Editing a nanobody against a Rhodobacterales histidine kinase

The target was a histidine kinase from Rhodobacterales, possibly a single domain of it: MKIRDVLKAKAQRALVTLPQGETLRAAAERLSQERIGTVVISNDGTQADGILSERDIVRRLASEGAGALERKVEEVMTRNVITCDPDETLDAALATMTDGRFRHMPVVEGGGMIGILSLGDAVKARLDEVAYERDAMEEMIKGH

The starting binder was a nanobody (VHH): EVQLVESGGGLVQAGGSLRLSCVASGITIGNGLNAWYRQPPGNERDWVATIWGGLTAYADSVKGRFTVSRDNAKNTLYLQMNSLEPEDTATYYCWDIFRNIWGQGTLVTVSS

Folding the sequences together gives this model.
């Protein structure tokens, strides 16, 4: 299974991005409105400048209190974003996120972002794949 | 009318426990971004805990002793306070961050 196949299951929505100059407050509002846990930071809509998650915002609130909401996203976001290609395998993506201890990868094709892959999405897709293979084997054993 | 009303404060011995409640009316707490703050006597308000959807965070001074939670059926935020210390003495406030609404506060006094 390739990352492209996982994105097709999700690709009904436009990719959500925020520019680096947004406040954490505005980012928090956007995450809540979109009902997503992570947003890609991009000034041009095509390059992944960073990643910002609900966990990042909550962690900053823990260390700085409510004043953290006035900070700019660029001050808090994870830089050095690791991306993936839609033709890479799901298992390769899982290994990359597990080894790097990060939970989201922007998916880039032709120099531009086309989506985002979460660890949760990848795990679910892998579990569904295994269940499908088991069910197909069971059907073959039962005969026809 | 939109209100947050804290309750459950009182006098407790060191090592004891209290559970604070923050009941919302006129709004739905839901999976929003909410926090507990406290104001020790003669001091500024200090951050205690934040809850946002399923994520929680705590000030270092209360981590492991306090637990923030929410009951959406009762439209209520909770702060479970265990192993209380005299330094926890304060007026405790709940805050709805996006709406910028504070409750009136509930006093917690921890005696040694």
């Amino acid at each position: 299974m390739k990352i492209r196949d996982v994105l097709k299951a999700k690709a009904q929505r436009a990719l959500v991005t925020l520019p680096q100059g947004e406040t954490l407050r505005a980012a928090a509002e956007r995450l809540s409105q979109e009902r997503i846990g992570t947003v890609v930071i991009s000034n041009d809509g095509t390059q992944a400048d960073g990643i910002l998650s609900e966990r990042d915002i909550v962690r900053r609130l823990a260390s700085e209190g409510a004043g953290a909401l006035e900070r700019k996203v660029e001050e808090v976001m994870t830089r050095n974003v690791i991306t993936c290609d839609p033709d890479e395998t799901l298992d390769a993506a899982l290994a990359t996120m597990t080894d790097g201890r990060f939970r989201h990868m922007p998916v880039v094709e032709g120099g531009g972002m086309i989506g985002i892959l979460s660890l949760g999405d990848a795990v679910k897709a892998r579990l569904d794949e295994v269940a499908y293979e088991r069910d197909a084997m069971e059907e073959m054993i039962k005969g026809h | 009318e939109v209100q947050l009303v804290e309750s459950g404060g009182g006098l407790v011995q060191a090592g004891g426990s209290l559970r604070l409640s923050c009941v919302a009316s006129g709004i739905t707490i839901g999976n929003g971004l909410n926090a507990w703050y406290r104001q020790p006597p003669g001091n500024e308000r200090d951050w205690v805990a934040t809850i946002w959807g399923g994520l929680t965070a705590y000030a270092d001074s209360v981590k492991g002793r306090f637990t923030v939670s929410r009951d959406n059926a009762k439209n209520t935020l909770y702060l479970q306070m265990n192993s209380l210390e005299p330094e926890d003495t304060a007026t405790y406030y709940c805050w709805d961050i996006f709406r910028n609404i504070w409750g009136q506060g509930t006093l917690v006094t921890v005696s040694s």

Residues are numbered sequentially along each chain, without an antibody numbering scheme. The site was mostly helical. One stretch of the target supplied R25, A28, E29, L31 and S32, followed by R35 in a loop, and another supplied E54, R55, I57, V58, L61, A62, A66 and L69. The surface thus mixed aliphatic side chains with charged and polar ones.

In the starting binder, W52 of CDR2 lay against target A28, L31, E54, I57 and V58 and hydrogen-bonded to target S32. Nearby, binder L55 rested on target E54 and R55. L33 of CDR1 met target L61, and framework W47 met target A62. In CDR3, W95 touched target A66, I97 touched target L69, and F98 covered target A28, E29 and S32.

All structures and outcomes here came from computer prediction, not from an assay. Each variant was built on, and compared with, the best design so far, called the working design. Edits always refer to binder residues.

1. The edit G54→E, in CDR2, was predicted to strengthen binding. Neither the glycine nor the glutamate had a lasting contact with the target, so the contacts did not explain the gain. Replacing glycine restricts a loop's flexibility, and an effect on the shape of CDR2 was one possibility. The edit was carried forward. From here on, both chains had an E54.

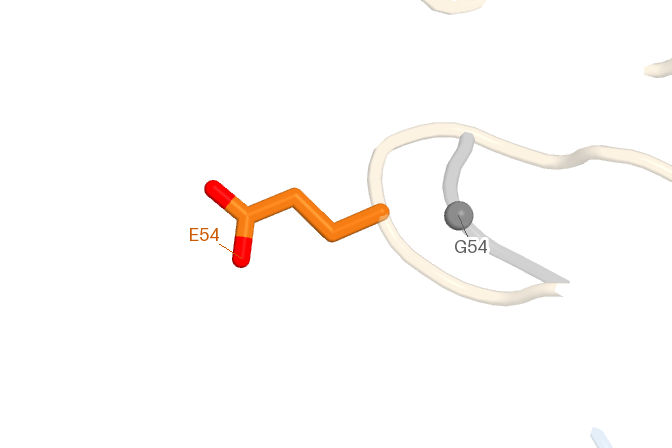
The G54→E edit, with no target residue near enough to draw; close-ups show the old side chain in gray, the new one in orange and target residues in blue. These views use one predicted model apiece and draw its polar contacts as dashes; the text goes by what most predictions agree on, which may be fewer bonds.

2. With N31→T in CDR1 and L55→A in CDR2, computed binding went down sharply. Binder N31 had only grazed target R35, whereas binder L55 had rested on target E54, R55 and V58. The variant could not be placed reliably on the target, leaving no new contacts to read. Alanine lacks leucine's reach along the hydrocarbon parts of glutamate and arginine, which made L55→A the likelier cause, but this pair could not settle it. Neither edit was kept.

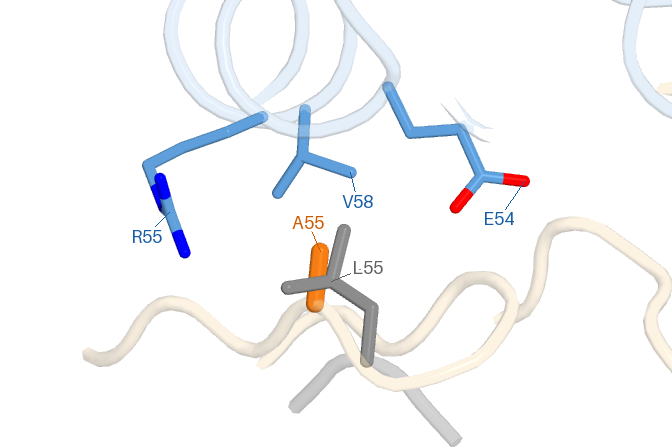
The L55→A edit beside target E54, R55 and V58.

3. Combining A57→V in CDR2 with F98→L in CDR3 raised computed binding. Binder A57 had just reached target V58, and the larger valine sat properly against it. At binder position 98, leucine preserved the phenylalanine's contacts with target A28 and E29 and also reached target L69. Both edits paired aliphatic side chains across the interface, a plausible source of the gain, although their shares could not be separated. Both joined the working design.

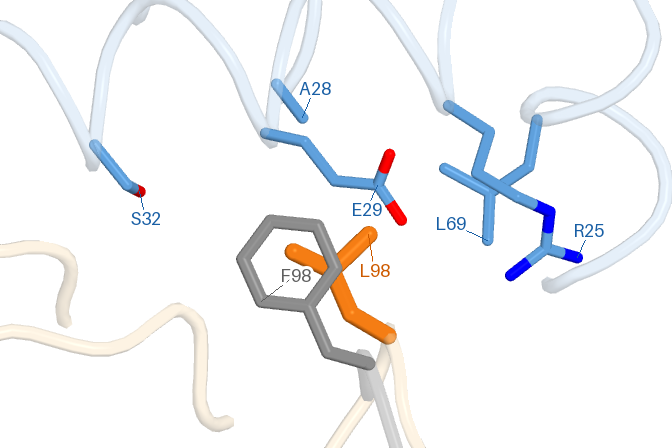
The F98→L edit with target R25, A28, E29, S32 and L69.

4. N31→T and L55→A were tried again on the updated working design, and were predicted to weaken binding greatly. Beforehand, binder N31 had brushed target R35, and binder L55 had lain along target E54 and R55. Afterwards the model found no trustworthy arrangement of the complex. The new residues at binder positions 57 and 98 evidently did not compensate for this pair, which was discarded.

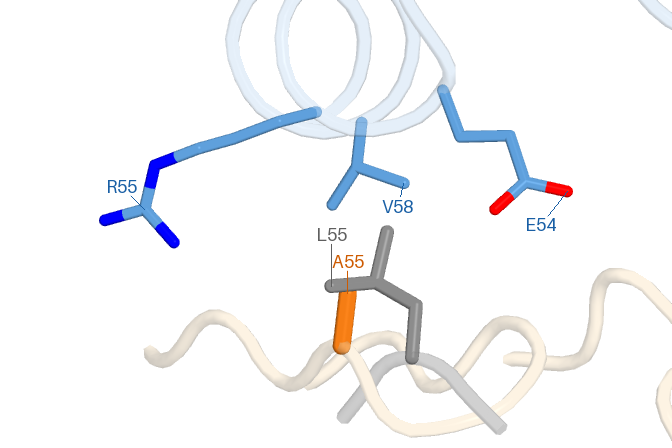
The L55→A edit, shown with target E54, R55 and V58.

5. L33→T in CDR1, together with L55→I in CDR2, sent computed binding far down. The two leucines had met target L61 and target E54 and R55, respectively, and the variant's placement was too uncertain to give contacts. Threonine is shorter and more polar than leucine, so it probably made a poorer partner for target L61. Isoleucine keeps leucine's size but branches next to the backbone, which changes the space it fills. Either edit could have been responsible, and neither was retained.

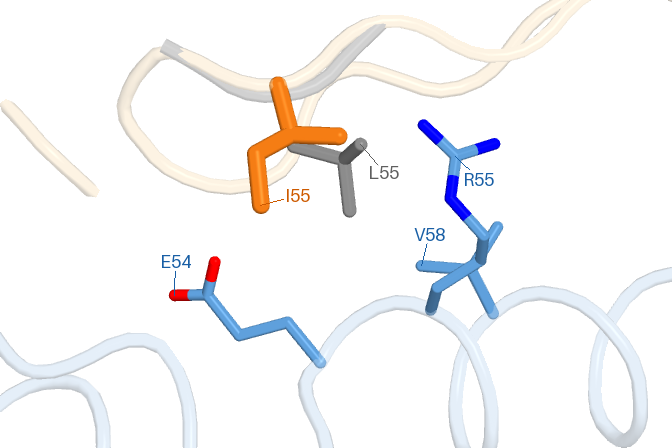
The L55→I edit near target E54, R55 and V58, with the variant laid onto the earlier design's pose.

6. Three CDR2 edits, W52→F, G53→F and L55→A, left computed binding about the same. Binder F52 kept the tryptophan's contacts with target A28, L31, E54, I57 and V58, but without an indole NH it lost the hydrogen bond to target S32. Binder F53 reached target L31, R35, I36, G37 and E54, where glycine had made no stable contact. Binder A55 lay against target E54, R55 and V58. Elsewhere, binder V57 gained target A62 and binder I97 lost target L61. Alanine at position 55 was therefore tolerable in this company, perhaps because the loop sat differently. The working design stayed as it was.

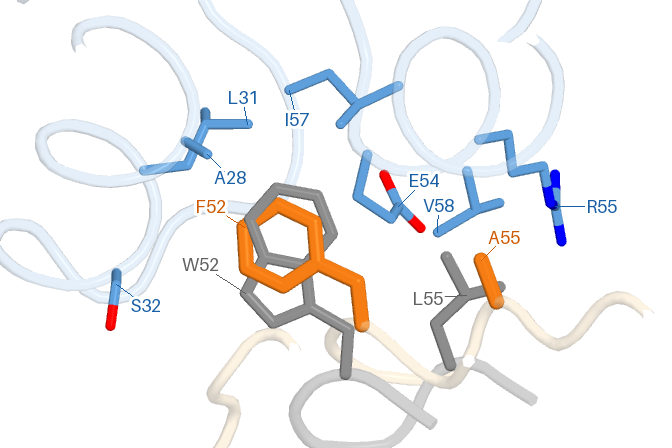
The W52→F and L55→A edits among target A28, L31, S32, E54, R55, I57 and V58.

7. L55→A on its own was predicted to weaken binding severely. The leucine had leaned on target E54 and R55, and with alanine there was no dependable model of the complex. This single edit was enough to account for the losses in variants 2 and 4. The contrast with variant 6 suggested that the need for leucine depended on its neighbours: with W52 and G53 in place, the loop seemed to require the longer side chain. The edit was not adopted.

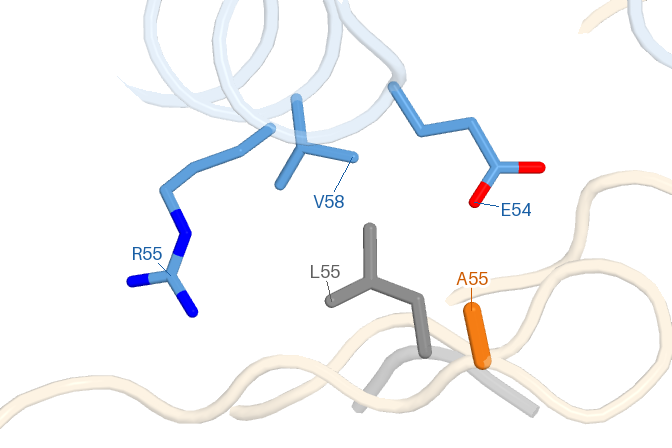
The L55→A edit and target E54, R55 and V58.

8. When G53→F was made alone, computed binding went down. The new ring touched target S32 and R35, while the glycine had made no persistent contact. That was a different, more polar setting than the ring had found in variant 6, where it also reached target L31 and I36. Next to binder W52, it may have lacked room to settle, or the loop may have missed glycine's backbone freedom. Added contact had not meant a better prediction, and G53 stayed.

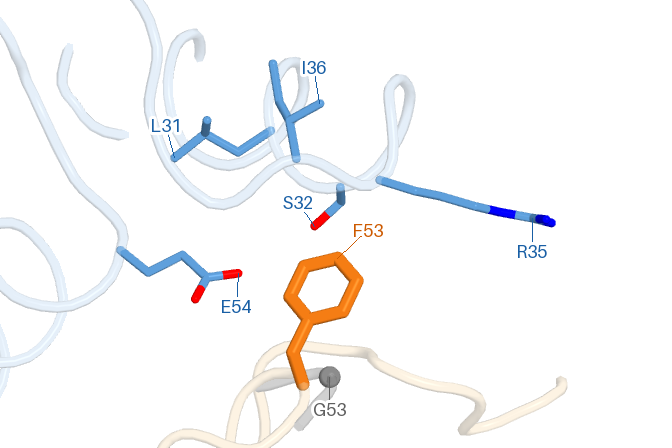
The G53→F edit with target L31, S32, R35, I36 and E54.

9. I29→V in CDR1, with W52→F and L55→A in CDR2, was predicted to strengthen binding. Binder position 29 stayed out of steady contact. Binder F52 again lay against target A28, L31, E54, I57 and V58 and gave up the bond to target S32, but the backbone of binder N31 now hydrogen-bonded to that serine. Binder A55 still touched target E54 and R55. As in variant 6, binder V57 gained target A62 and binder I97 lost target L61.

Both variants that had tolerated A55 also carried F52. A reasonable inference was that the smaller ring let CDR2 settle so that alanine could reach the helix, though no single edit could be credited with the gain. All three were carried forward.

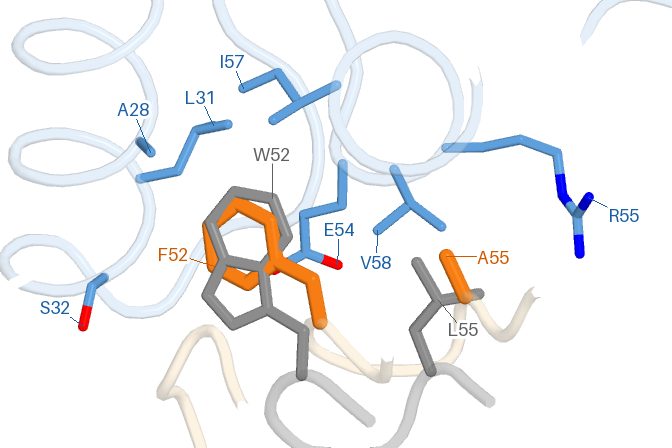
The W52→F and L55→A edits, drawn with target A28, L31, S32, E54, R55, I57 and V58.

10. Made singly, N31→T brought no appreciable change in computed binding. Like the asparagine, threonine touched target S32 and R35 and bonded to S32 through its backbone. Its hydroxyl added hydrogen bonds to both the backbone and the side chain of that serine. Such bonds often gain little because they replace bonds to water, which may have applied here. The result fitted the view that L55→A had driven the losses in variants 2 and 4. The working design kept N31.

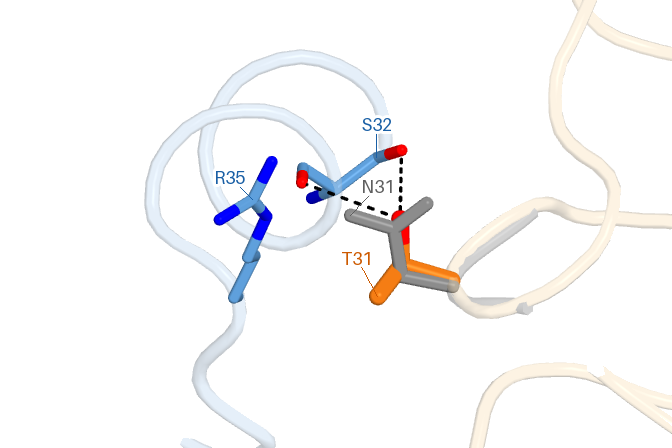
The N31→T edit beside target S32 and R35.

11. Computed binding went up with G30→E in CDR1 and V57→A in CDR2. Binder E30 lightly touched target R35, where glycine had offered no regular contact. The opposite charges may have helped, although no salt bridge was evident. Returning binder position 57 to alanine loosened its contacts with target V58 and A62. Each direction of that swap had now appeared in an improved variant, so valine was not clearly needed. Both edits entered the working design, with their separate effects unknown.

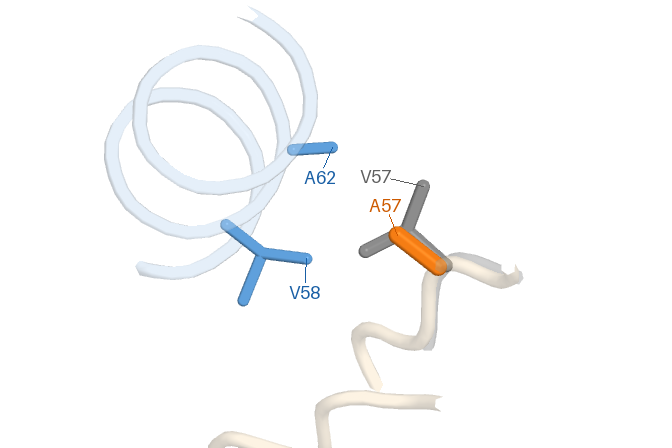
The V57→A edit next to target V58 and A62.

12. The pair E30→S and F52→G produced a large drop in computed binding. Binder S30 lost the light touch on target R35. Binder G52 only skimmed target E54, abandoning target A28, L31, I57 and V58, and binder N31 no longer rested on target S32 and R35. The backbones of binder G53, E54 and A55 formed new hydrogen bonds to target E54, but these did not make up the difference. Uncovering the hydrophobic patch was probably the main cost, though it was not tested alone. Both edits were dropped.

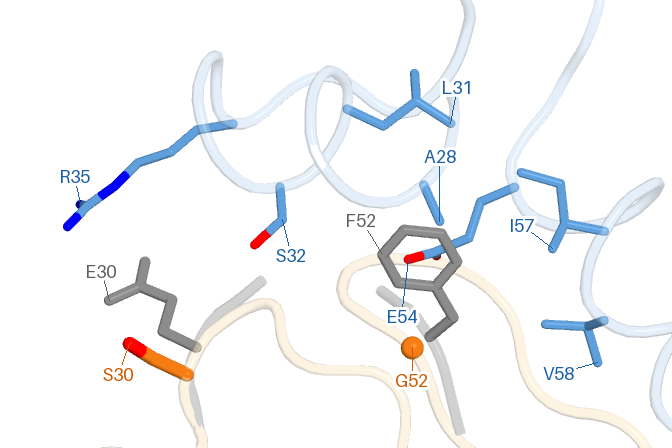
The F52→G and E30→S edits with target A28, L31, S32, R35, E54, I57 and V58.

13. F52→L and T56→N in CDR2, plus W95→F in CDR3, were predicted to weaken binding substantially. Binder L52 held on to target E54, I57 and V58 but missed A28 and L31, so it no longer spanned both helical stretches. Binder position 56 grazed target V58 before and after. Binder F95 lost the tryptophan's contact with target A66, while the backbone of binder E54 gained a hydrogen bond to target E54. Reduced hydrophobic coverage at two places was a plausible explanation. None of the edits was kept.

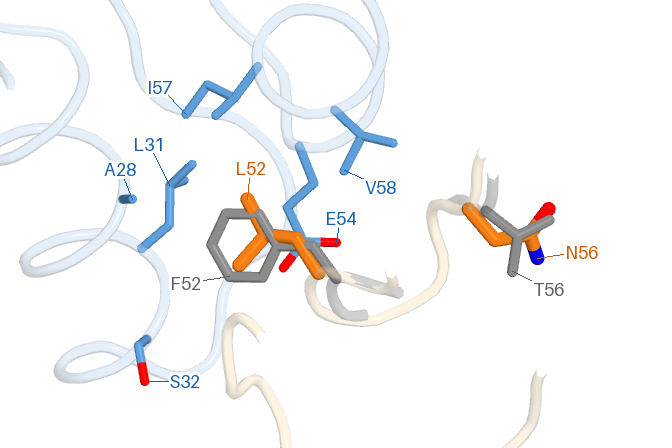
The F52→L and T56→N edits with target A28, L31, S32, E54, I57 and V58.

14. After L33→S, F52→I and A57→V, computed binding fell steeply. Binder L33 had covered target L61, F52 had bridged target A28 and L31 to E54, I57 and V58, and A57 had brushed target V58 and A62. The variant gave no reliable complex. Valine at position 57 had been tolerated earlier, so suspicion fell on the other edits: serine offers little to a leucine, and isoleucine lacks a ring's broad face. The working design was unchanged.

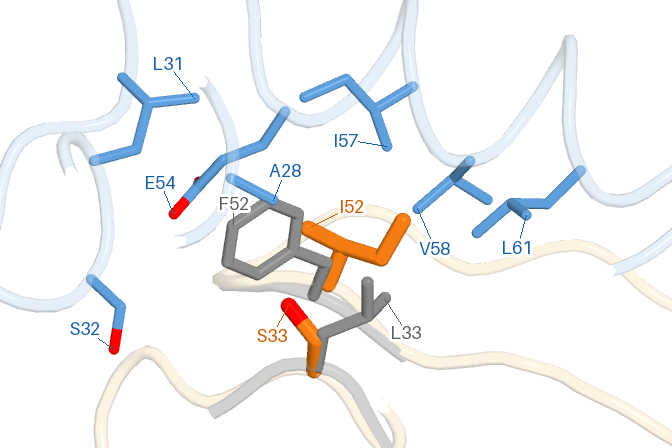
The F52→I and L33→S edits near target A28, L31, S32, E54, I57, V58 and L61, with the variant laid onto the earlier design's pose.

15. G32→A in CDR1, paired with F52→L, lowered computed binding. Binder position 32 made only marginal contact with target S32 either way. Binder L52 retained target E54 and I57 but lost A28, L31 and V58. As in variant 13, leucine failed to reach across the site, which suggested that being hydrophobic was not enough at this position. The smaller loss here hinted that the other edits in variant 13 had carried a cost too. Neither edit went forward.

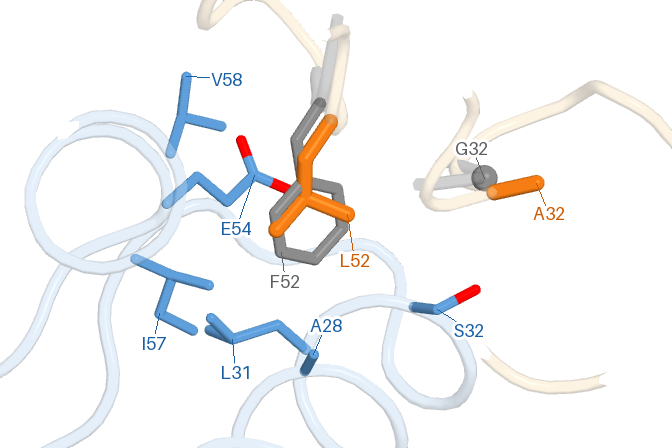
The F52→L and G32→A edits with target A28, L31, S32, E54, I57 and V58.

16. With G32→Y in CDR1 and E54→Q in CDR2, computed binding held roughly steady. Binder Y32 lay against target S32, which the glycine had hardly reached, but binder N31 stopped resting on that serine, so one contact was traded for another. Binder Q54 grazed target E54 just as the glutamate had. Removing a negative charge beside an acidic residue brought no evident benefit in this pair, and the edits were not taken up.

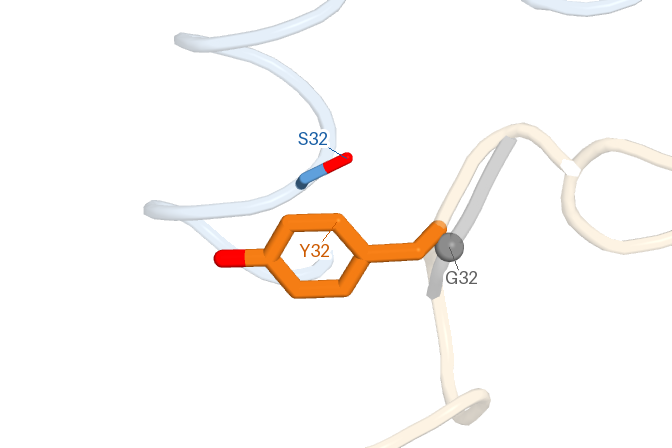
The G32→Y edit beside target S32.

17. The single edit F52→S was predicted to weaken binding drastically. Phenylalanine had covered target A28, L31, E54, I57 and V58, and with serine the binder had no convincing position on the target. A small hydroxyl side chain cannot fill that space or shield its hydrophobic surface. This variant isolated position 52 and supported its role as an anchor, so F52 remained.

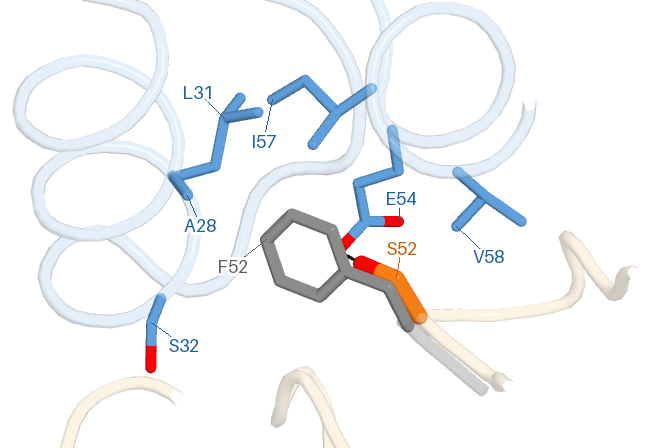
The F52→S edit among target A28, L31, S32, E54, I57 and V58.

18. G53→P and T56→V in CDR2, with I97→R in CDR3, took computed binding down by a wide margin. The original contacts had all been light: binder G53 with target E54, T56 with target V58, and I97 with target R25, L61 and L69. No credible complex emerged for the variant. Proline may have distorted the loop beside F52, and arginine may have been ill suited to a spot near two leucines and another arginine. The causes could not be separated, and the edits were set aside.

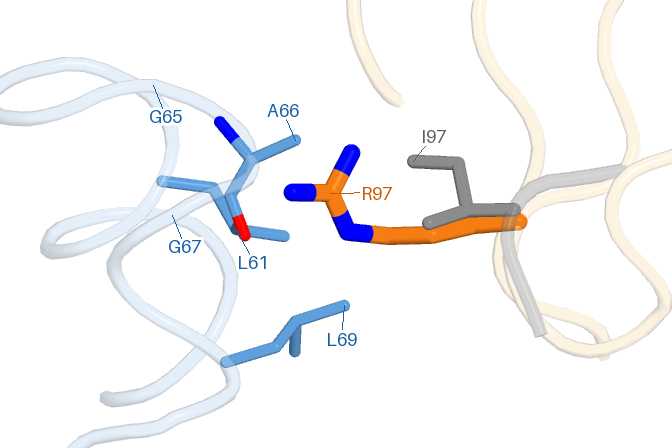
The I97→R edit near target L61, G65, A66, G67 and L69, with the variant laid onto the earlier design's pose.

The best design overall was variant 11: EVQLVESGGGLVQAGGSLRLSCVASGITVENGLNAWYRQPPGNERDWVATIFGEATAYADSVKGRFTVSRDNAKNTLYLQMNSLEPEDTATYYCWDILRNIWGQGTLVTVSS

It differed from the start by I29→V, G30→E, W52→F, G54→E, L55→A and F98→L, position 57 having returned to alanine. Its predicted binding was far stronger than that of the starting nanobody, and its interface was modelled with confidence.

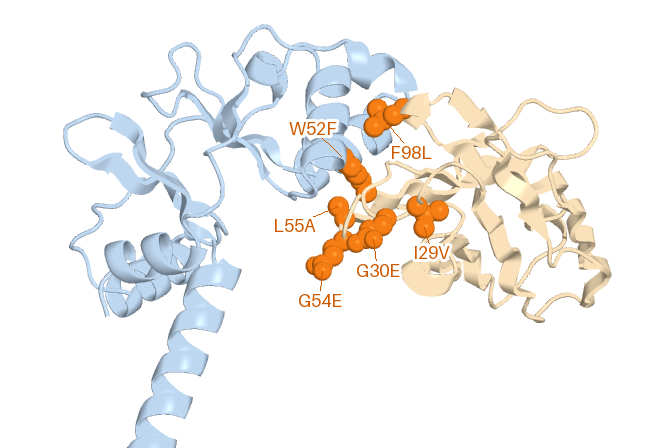
The whole final complex, with the target in pale blue, the binder in pale orange and the side chains that differ from the start as orange spheres.

For this target, the predictions favored above all an aromatic ring at binder position 52, spanning target A28 and L31 on one side and E54, I57 and V58 on the other. Its partner at position 55, against target E54, R55 and V58, had to be chosen with it: leucine suited W52, while alanine was tolerated only in variants with F52.

Around that centre, the favored design placed hydrophobic binder residues on the helices: L33 on target L61, W47 on target A62, W95 on target A66, and L98 on target A28 and E29, with the methyl-bearing T50 against target V58. At the polar edge, binder position 31 accepted asparagine or threonine, its backbone bonding to target S32. Glutamates at binder positions 30 and 54 belonged to improved variants, although their contacts explained little.

The predictions argued against small or aliphatic residues at binder position 52, against shortening L55 while keeping W52, and against a lone phenylalanine at position 53. Polar residues at 33, a smaller ring at 95, proline at 53 and arginine at 97 also called for caution, though each was tried only with other edits. Extra hydrogen bonds did not by themselves improve computed binding, and they did not substitute for covering the hydrophobic patch.